The target is the ribosome maturation factor RimM from Chloroflexota.

Target sequence: MVVGKLRHPHGVRGEILLEVITDFPERLQPGVTVLVGEEHQPLRILSRRGHNKGLLVRFNEYTTPETVGVLRNSLVYVTTSDRPPLPEGEYYHHQLLWLRVLDDDGHDLGRIIEILSTGANDIYVVRGESGPDILLPAIDAVIREIDLENGLIHAHLLPGLI

Starting nanobody, numbered sequentially rather than by an antibody scheme: QVQLQESGGGLVQPGGSLRLSCAASGDIFLFDSVGWYRQAPGHQRELVAVKNRGGITNYTESVKGRFTISRDNARKMVYLQMNSLKPEDTAVYYCNAERVFRLFGNDIVLQYWGQGTQVTVSS

This is the structural model for those sequences.
Amino acid sequence: MVVGKLRHPHGVRGEILLEVITDFPERLQPGVTVLVGEEHQPLRILSRRGHNKGLLVRFNEYTTPETVGVLRNSLVYVTTSDRPPLPEGEYYHHQLLWLRVLDDDGHDLGRIIEILSTGANDIYVVRGESGPDILLPAIDAVIREIDLENGLIHAHLLPGLI
Amino acid sequence: QVQLQESGGGLVQPGGSLRLSCAASGDIFLFDSVGWYRQAPGHQRELVAVKNRGGITNYTESVKGRFTISRDNARKMVYLQMNSLKPEDTAVYYCNAERVFRLFGNDIVLQYWGQGTQVTVSS
Repeated sequence: MVVGKLRHPHGVRGEILLEVITDFPERLQPGVTVLVGEEHQPLRILSRRGHNKGLLVRFNEYTTPETVGVLRNSLVYVTTSDRPPLPEGEYYHHQLLWLRVLDDDGHDLGRIIEILSTGANDIYVVRGESGPDILLPAIDAVIREIDLENGLIHAHLLPGLI
Repeated sequence: QVQLQESGGGLVQPGGSLRLSCAASGDIFLFDSVGWYRQAPGHQRELVAVKNRGGITNYTESVKGRFTISRDNARKMVYLQMNSLKPEDTAVYYCNAERVFRLFGNDIVLQYWGQGTQVTVSS
């Protein structure tokens, strides 16, 4: 998954500007390994800080402006997970974030922007174009289908749920 | 739990400028609105600026044209650019954020507040 594009080196310690394409840049934390360029070179994020046009990042493997400059204009990718595969019917939160949620009538309720863990079941926070966020309990009575290939979730709205 | 921390306050001469910053411990794109309030000694806390998630801004009349609220989701920051400062702008400025959920036909509002930062405008 493409999360950004590397631009110009900044400073003297090998920082390079990452133009952020992902809506979830908080996943790009120190210690995370990303894949860079057409060859998907694995690079570990050493540090990050905010910048006007994105993030200034340092990679463990590139410590000077001269060396990091070779990464200019490279796309940055992440793997879908650093965790083991889950049993069928179970999902990591990153797999579900940003999926479109449709009701029984095909109405677009919006996208999952957050998943709350409550111990008993997860709650999907769904954001439409306007209005309050909708809280959907992640139970079989409500979540009828998760279609990762098409990026869709089909939900049944219990009476009074919204 | 999201925490908000303001910075950038200080002493400035009339006509000067300051930029207030508000750092959030969590993702600020989740908020329905972000804003700034201020409280002068002996006065109630009052709204200064608010920006909703649709990008619509609202300012109290006394700061229109002089103050600009902005947000940076990637950096988890909310800003207040204050230009042409006047002595009546002297106050403690507070960062605020709100989330609104719909649950069982009701809207639930959660508010988050910073600790405040002092702005003093004097010659």

All structures and effects on binding described here are computed, not measured.

The first trial, R99->L, replaces an arginine in the binder's CDR3 that forms salt bridges with target E114 and D133 while lying near the like-charged target R127. The variant comes out far behind in the prediction. It cannot be placed reliably on RimM, plausibly because leucine offers the acidic residues no charged partner.

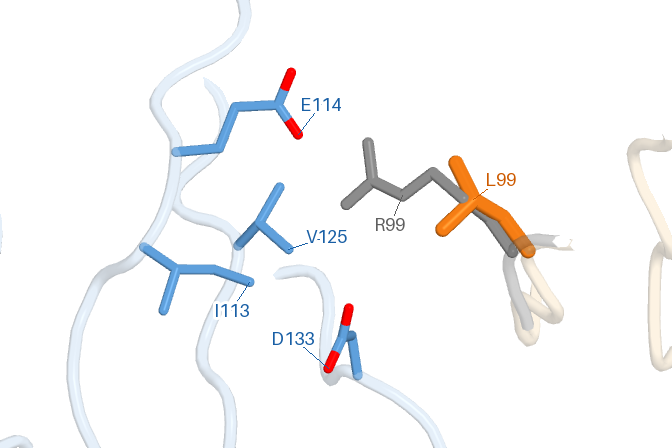
R99->L overlaid on the parent pose, with the old side chain gray, the new one orange, and target I113, E114, V125 and D133 blue. Throughout, dashed lines are the polar contacts of just the one model drawn; the description keeps to bonds found in a majority of the models.

Further along CDR3, F104->Y alters a residue whose backbone hydrogen-bonds to that of target G160. Predicted binding is essentially unchanged, and the parent sequence is kept. The tyrosine only grazes target G160 and L161, so its hydroxyl appears to add little.

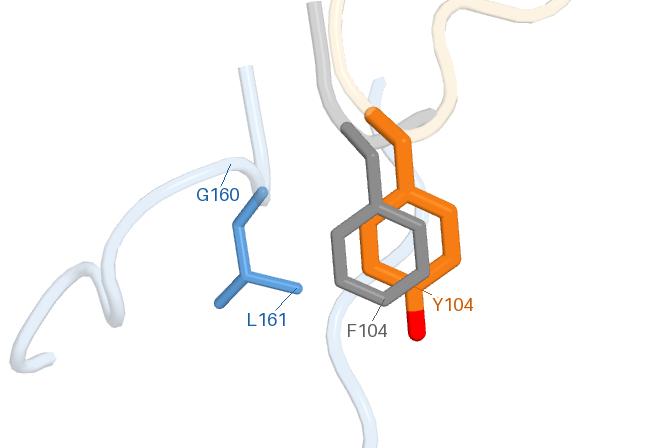
F104->Y beside target G160 and L161.

R99->Y + F101->H replaces both the salt-bridging arginine and a phenylalanine resting against target D133 and L135. This design is expected to be a much weaker binder. Its pose is uncertain; the loss of charge at position 99 may again be responsible, although the more polar histidine could contribute.

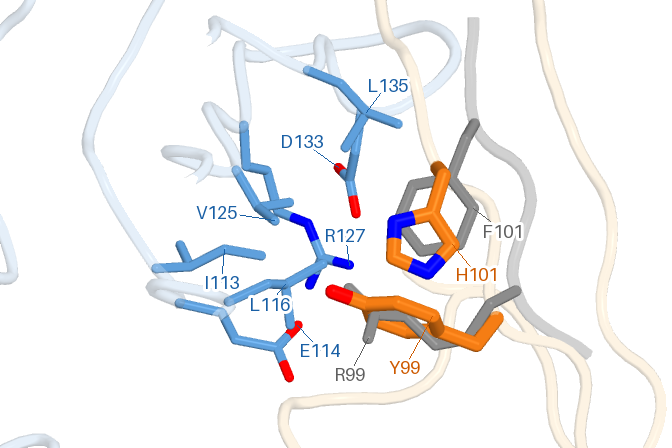
R99->Y + F101->H overlaid on the parent pose, near target E114, R127, D133 and L135.

In F104->Y + D107->T, the tyrosine beside target G160 returns, along with a change to a CDR3 aspartate that brushes target P132. The pair comes out behind in the prediction, with no dependable pose. Since the tyrosine alone is neutral, suspicion falls on the threonine or the combination, though the faint original contact does not explain why.

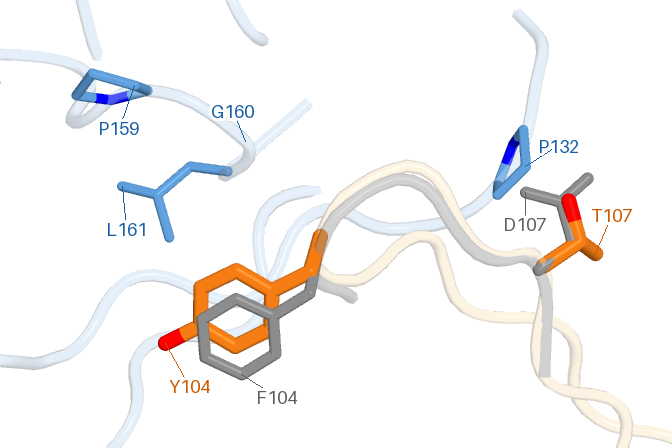
F104->Y + D107->T with target P132, P159, G160 and L161.

R102->Y changes a CDR3 residue that lies against target P132 and I162 and pairs its backbone with target D133. A weaker binder is expected. The new contacts are unresolved, but a rigid ring may fit poorly where the long, flexible arginine lies.

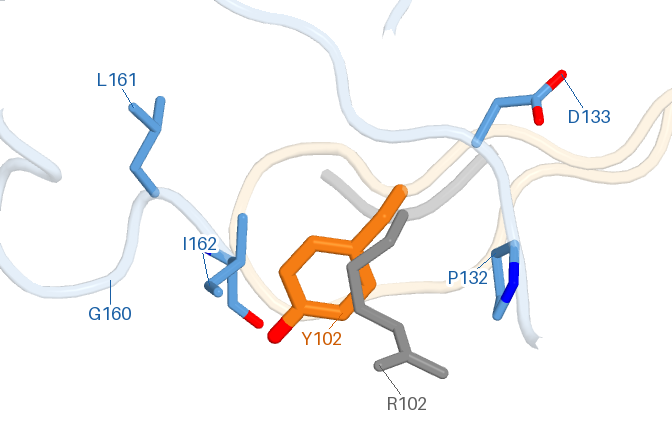
R102->Y superimposed on the parent pose, among target P132, D133 and I162.

L30->P + R102->K alters the same arginine and a CDR1 leucine that contacts target I113 and E114 and hydrogen-bonds through its backbone to target R127. The prediction puts the variant behind the parent sequence and yields no trustworthy pose. Proline may distort CDR1, and lysine lacks arginine's broad guanidinium group, but their effects cannot be separated.

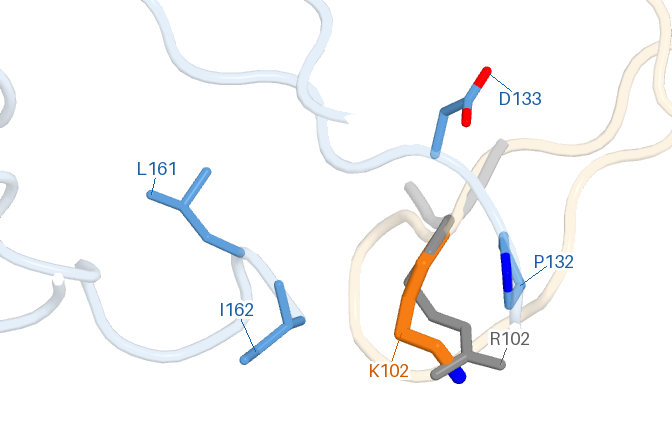
R102->K beside target P132, D133, L161 and I162.

R102->W + F104->T changes the binder residues whose backbones bond to target D133 and G160, respectively. It is expected to bind more weakly. No clear arrangement emerges; a bulky ring at 102 and the loss of one at 104 are both possible causes.

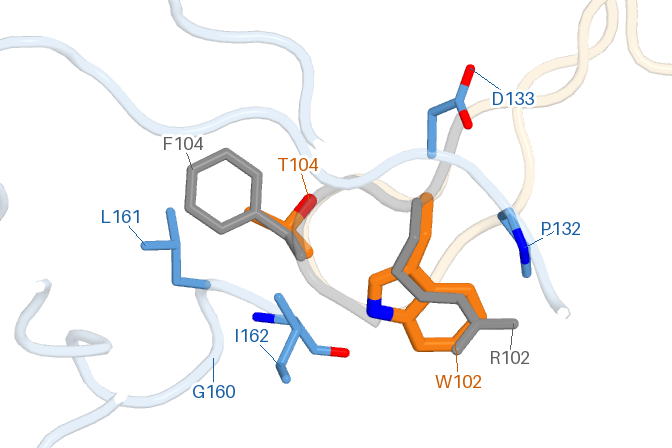
R102->W + F104->T overlaid on the parent pose, near target P132, D133, G160 and I162.

Within CDR1, D27->Y + L30->A replaces an aspartate with no lasting target contact and the leucine that meets target I113 and E114. This design falls behind in the prediction, and its placement is uncertain. Alanine may be too short to preserve the leucine's packing, though an effect of the tyrosine cannot be excluded.

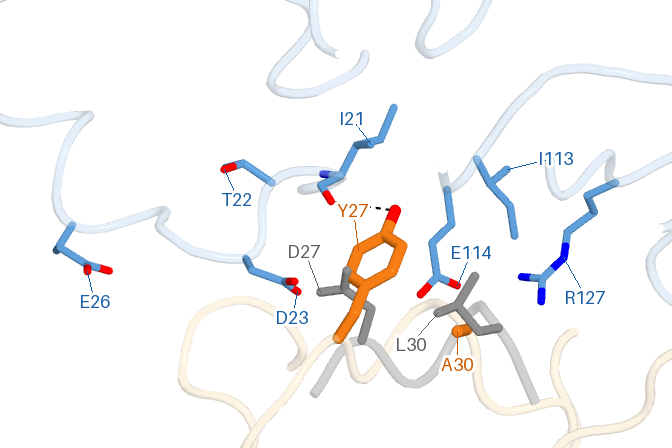
D27->Y + L30->A with target residues including D23, E26, I113, E114 and R127.

F29->R + R102->F exchanges a CDR1 residue whose backbone bonds to target R127, together with the arginine beside target P132 and I162. The expected result is a weaker binder, again without a settled pose. This agrees with the other aromatic replacements at 102, but a new positive charge near target R127 could also be unfavorable.

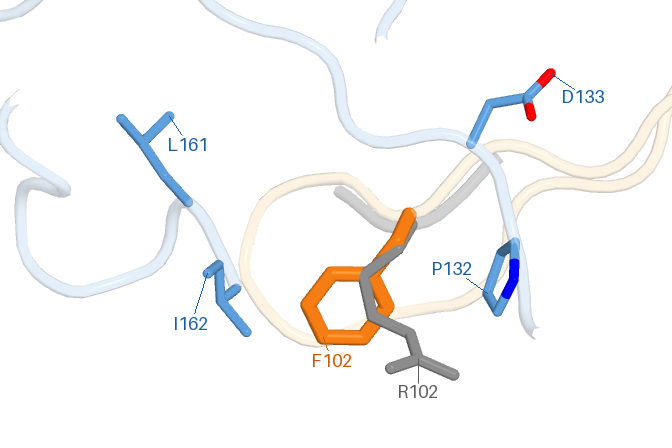
R102->F among target P132, D133, L161 and I162.

L30->Q changes only the leucine lying against target I113 and E114. It comes out behind in the prediction, so the starting nanobody remains the parent sequence. The glutamine's contacts cannot be assigned, but the result suggests that this site prefers a nonpolar side chain to a polar one of similar size.

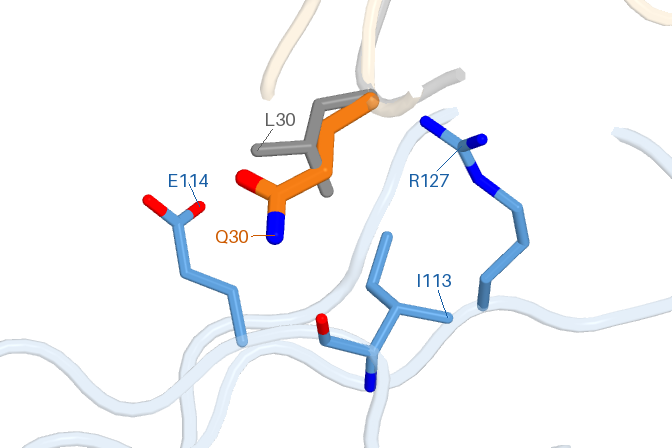
L30->Q superimposed on the parent pose, beside target I113, E114 and R127.

R53->K + L103->W spans two loops. In CDR2, R53 leans against target R127 despite their like charges, hydrogen-bonds to the backbone of target G131 and forms a salt bridge with target D133; in CDR3, L103 only skims target L135 and L161. The variant comes out ahead in the prediction and becomes the parent sequence.

K53 keeps the arginine's contacts, while W103 settles against target I123, L135 and P137. Binder R102 gains a backbone hydrogen bond with target L135, and binder F104 now rests on target L161. Meanwhile, target D133 loses both its salt bridge to binder R99 and its unfavorable closeness to binder D32. Fuller coverage of a hydrophobic patch by tryptophan is a plausible explanation, although neither replacement is tested alone.

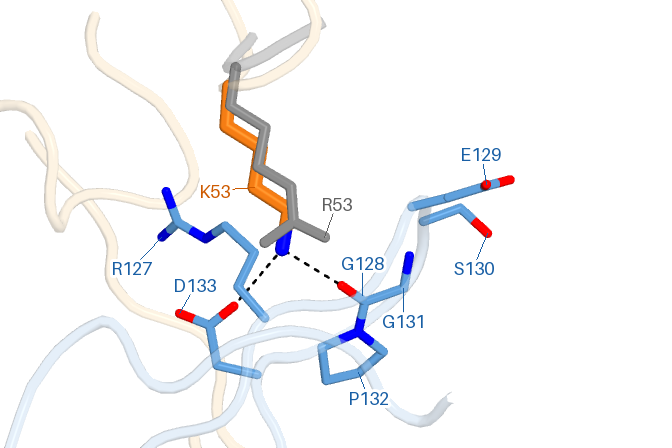
R53->K beside the target segment from R127 to D133.

D32->N replaces a CDR1 aspartate that now has no persistent contact with RimM. The design is expected to be a stronger binder, and the replacement is carried forward. N32 lightly touches target R127, G131 and D133, and binder K53 gains contact with target S130. Removing a negative charge may let this part of the binder sit more comfortably near target D133.

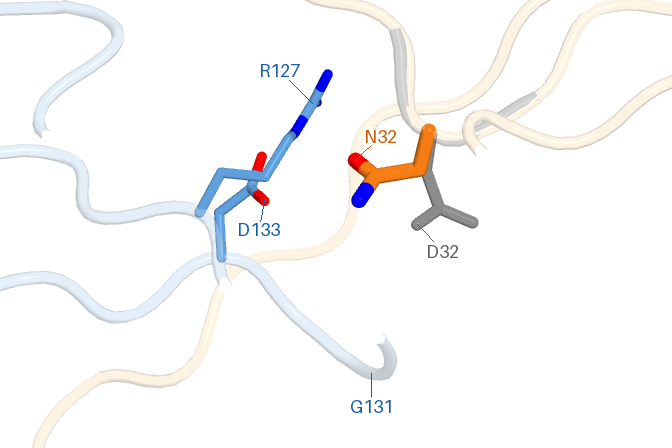
D32->N near target R127, G131 and D133, with the earlier binder overlaid on the new pose.

The neighboring replacement F31->Q removes a ring that makes only glancing contact with target R127. In the prediction it lands far behind the parent sequence, without a reliable pose. So slight a contact does not explain the loss; the phenylalanine may instead support the shape of CDR1.

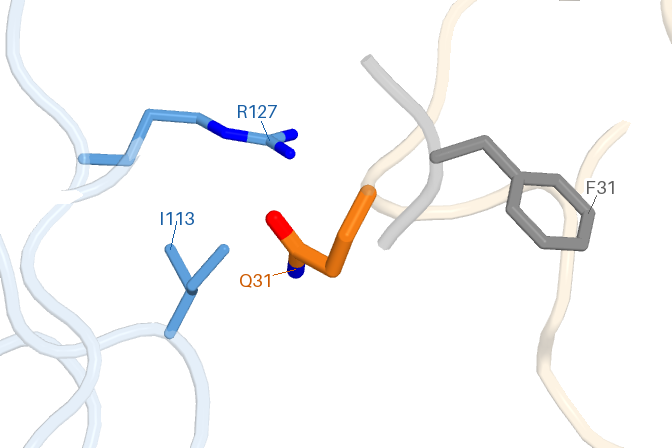
F31->Q overlaid on the parent pose, near target I113 and R127.

F29->L + F101->L replaces two rings that, in the current parent sequence, lie against target W98 and I113 and against target V125 and L135, respectively. A much weaker binder is expected. L29 retains only the backbone hydrogen bond to target R127, and L101 reaches target L135 but no longer V125. Leucine seems too small to cover these surfaces, although the cost cannot be divided between the positions.

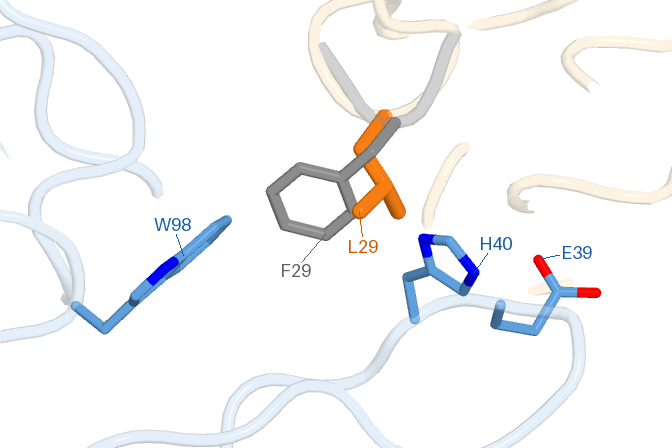
F29->L with target E39, H40 and W98, the earlier binder overlaid on the new pose.

F31->D puts an acid in place of the ring that grazes target R127. It comes out far behind in the prediction, and its contacts cannot be established. Any attraction to the arginine apparently fails to compensate, which, as with glutamine, suggests a structural role for F31.

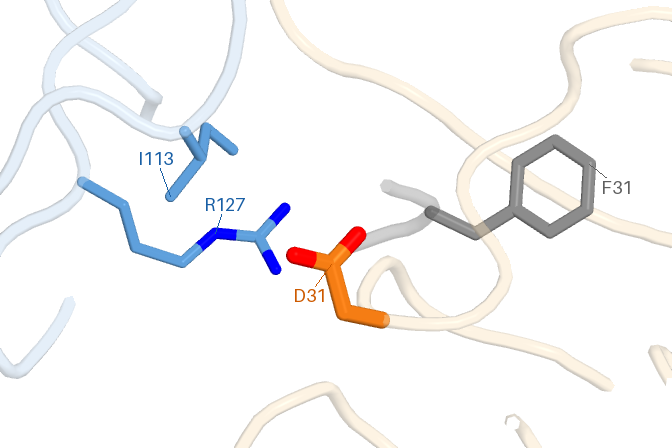
F31->D superimposed on the parent pose, beside target I113 and R127.

F104->W + D107->N changes the phenylalanine that now rests on target L161 and shares a backbone hydrogen bond with it, plus the aspartate at the edge of target P132. The pair comes out ahead in the prediction and is retained. W104 keeps the hydrogen bond and spreads across target L158, G160 and L161. N107 still only brushes target P132, against which binder R102 no longer packs. The broader ring may account for the gain, but the asparagine's share is unknown.

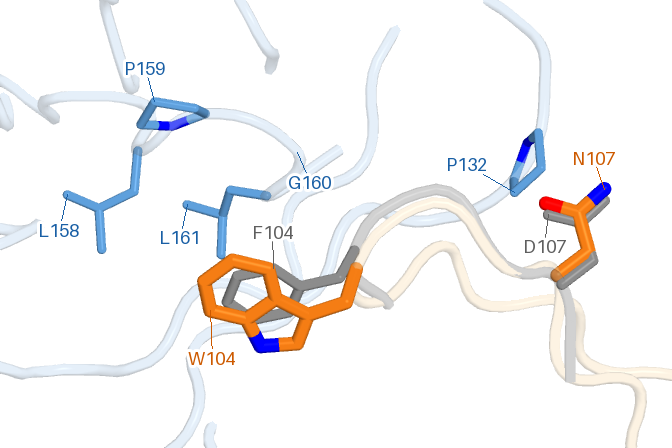
F104->W + D107->N with target P132 and L158 to L161.

The best design overall therefore carries D32->N + R53->K + L103->W + F104->W + D107->N. It is expected to be a much stronger binder than the starting nanobody, although its interface is modelled with only moderate confidence.

Final sequence: QVQLQESGGGLVQPGGSLRLSCAASGDIFLFNSVGWYRQAPGHQRELVAVKNKGGITNYTESVKGRFTISRDNARKMVYLQMNSLKPEDTAVYYCNAERVFRWWGNNIVLQYWGQGTQVTVSS

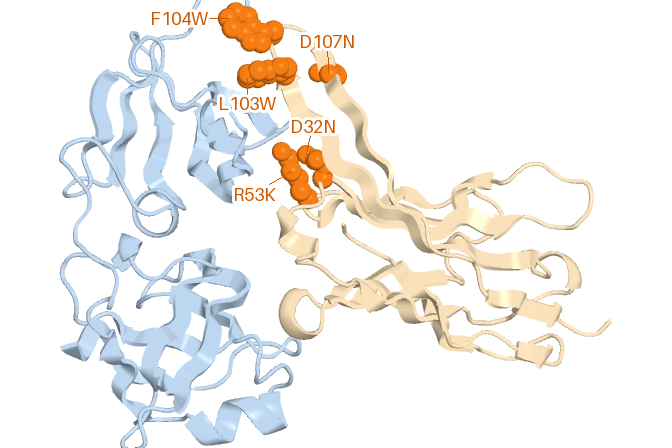
The whole final complex, with RimM pale blue, the binder pale orange and side chains that differ from the start as orange spheres.

Against RimM, the predictions favor a CDR3 that pairs backbone to backbone with the target: binder V100 and R102 along the strand bearing D133 and L135, and binder W104 and G105 along the loop at G160 and L161. Large aromatic side chains cover the adjoining nonpolar surfaces, with binder F101 on target V125 and L135, W103 on target L135 and P137, and W104 on target L158 and L161. In CDR1, F29 and L30 cover the region around target I113 while their backbones bond to target R127. The favored charges are binder R99 opposite target E114 and binder K53 opposite target D133, with a neutral residue at binder position 32.

The predictions argue against giving up the binder's arginine at 99, placing polar side chains at 30 or 31, or reducing the rings at 29 and 101 together. They also favor adding aromatic bulk selectively: it appears welcome at 103 and 104, whereas every variant with a ring in place of R102 falls behind.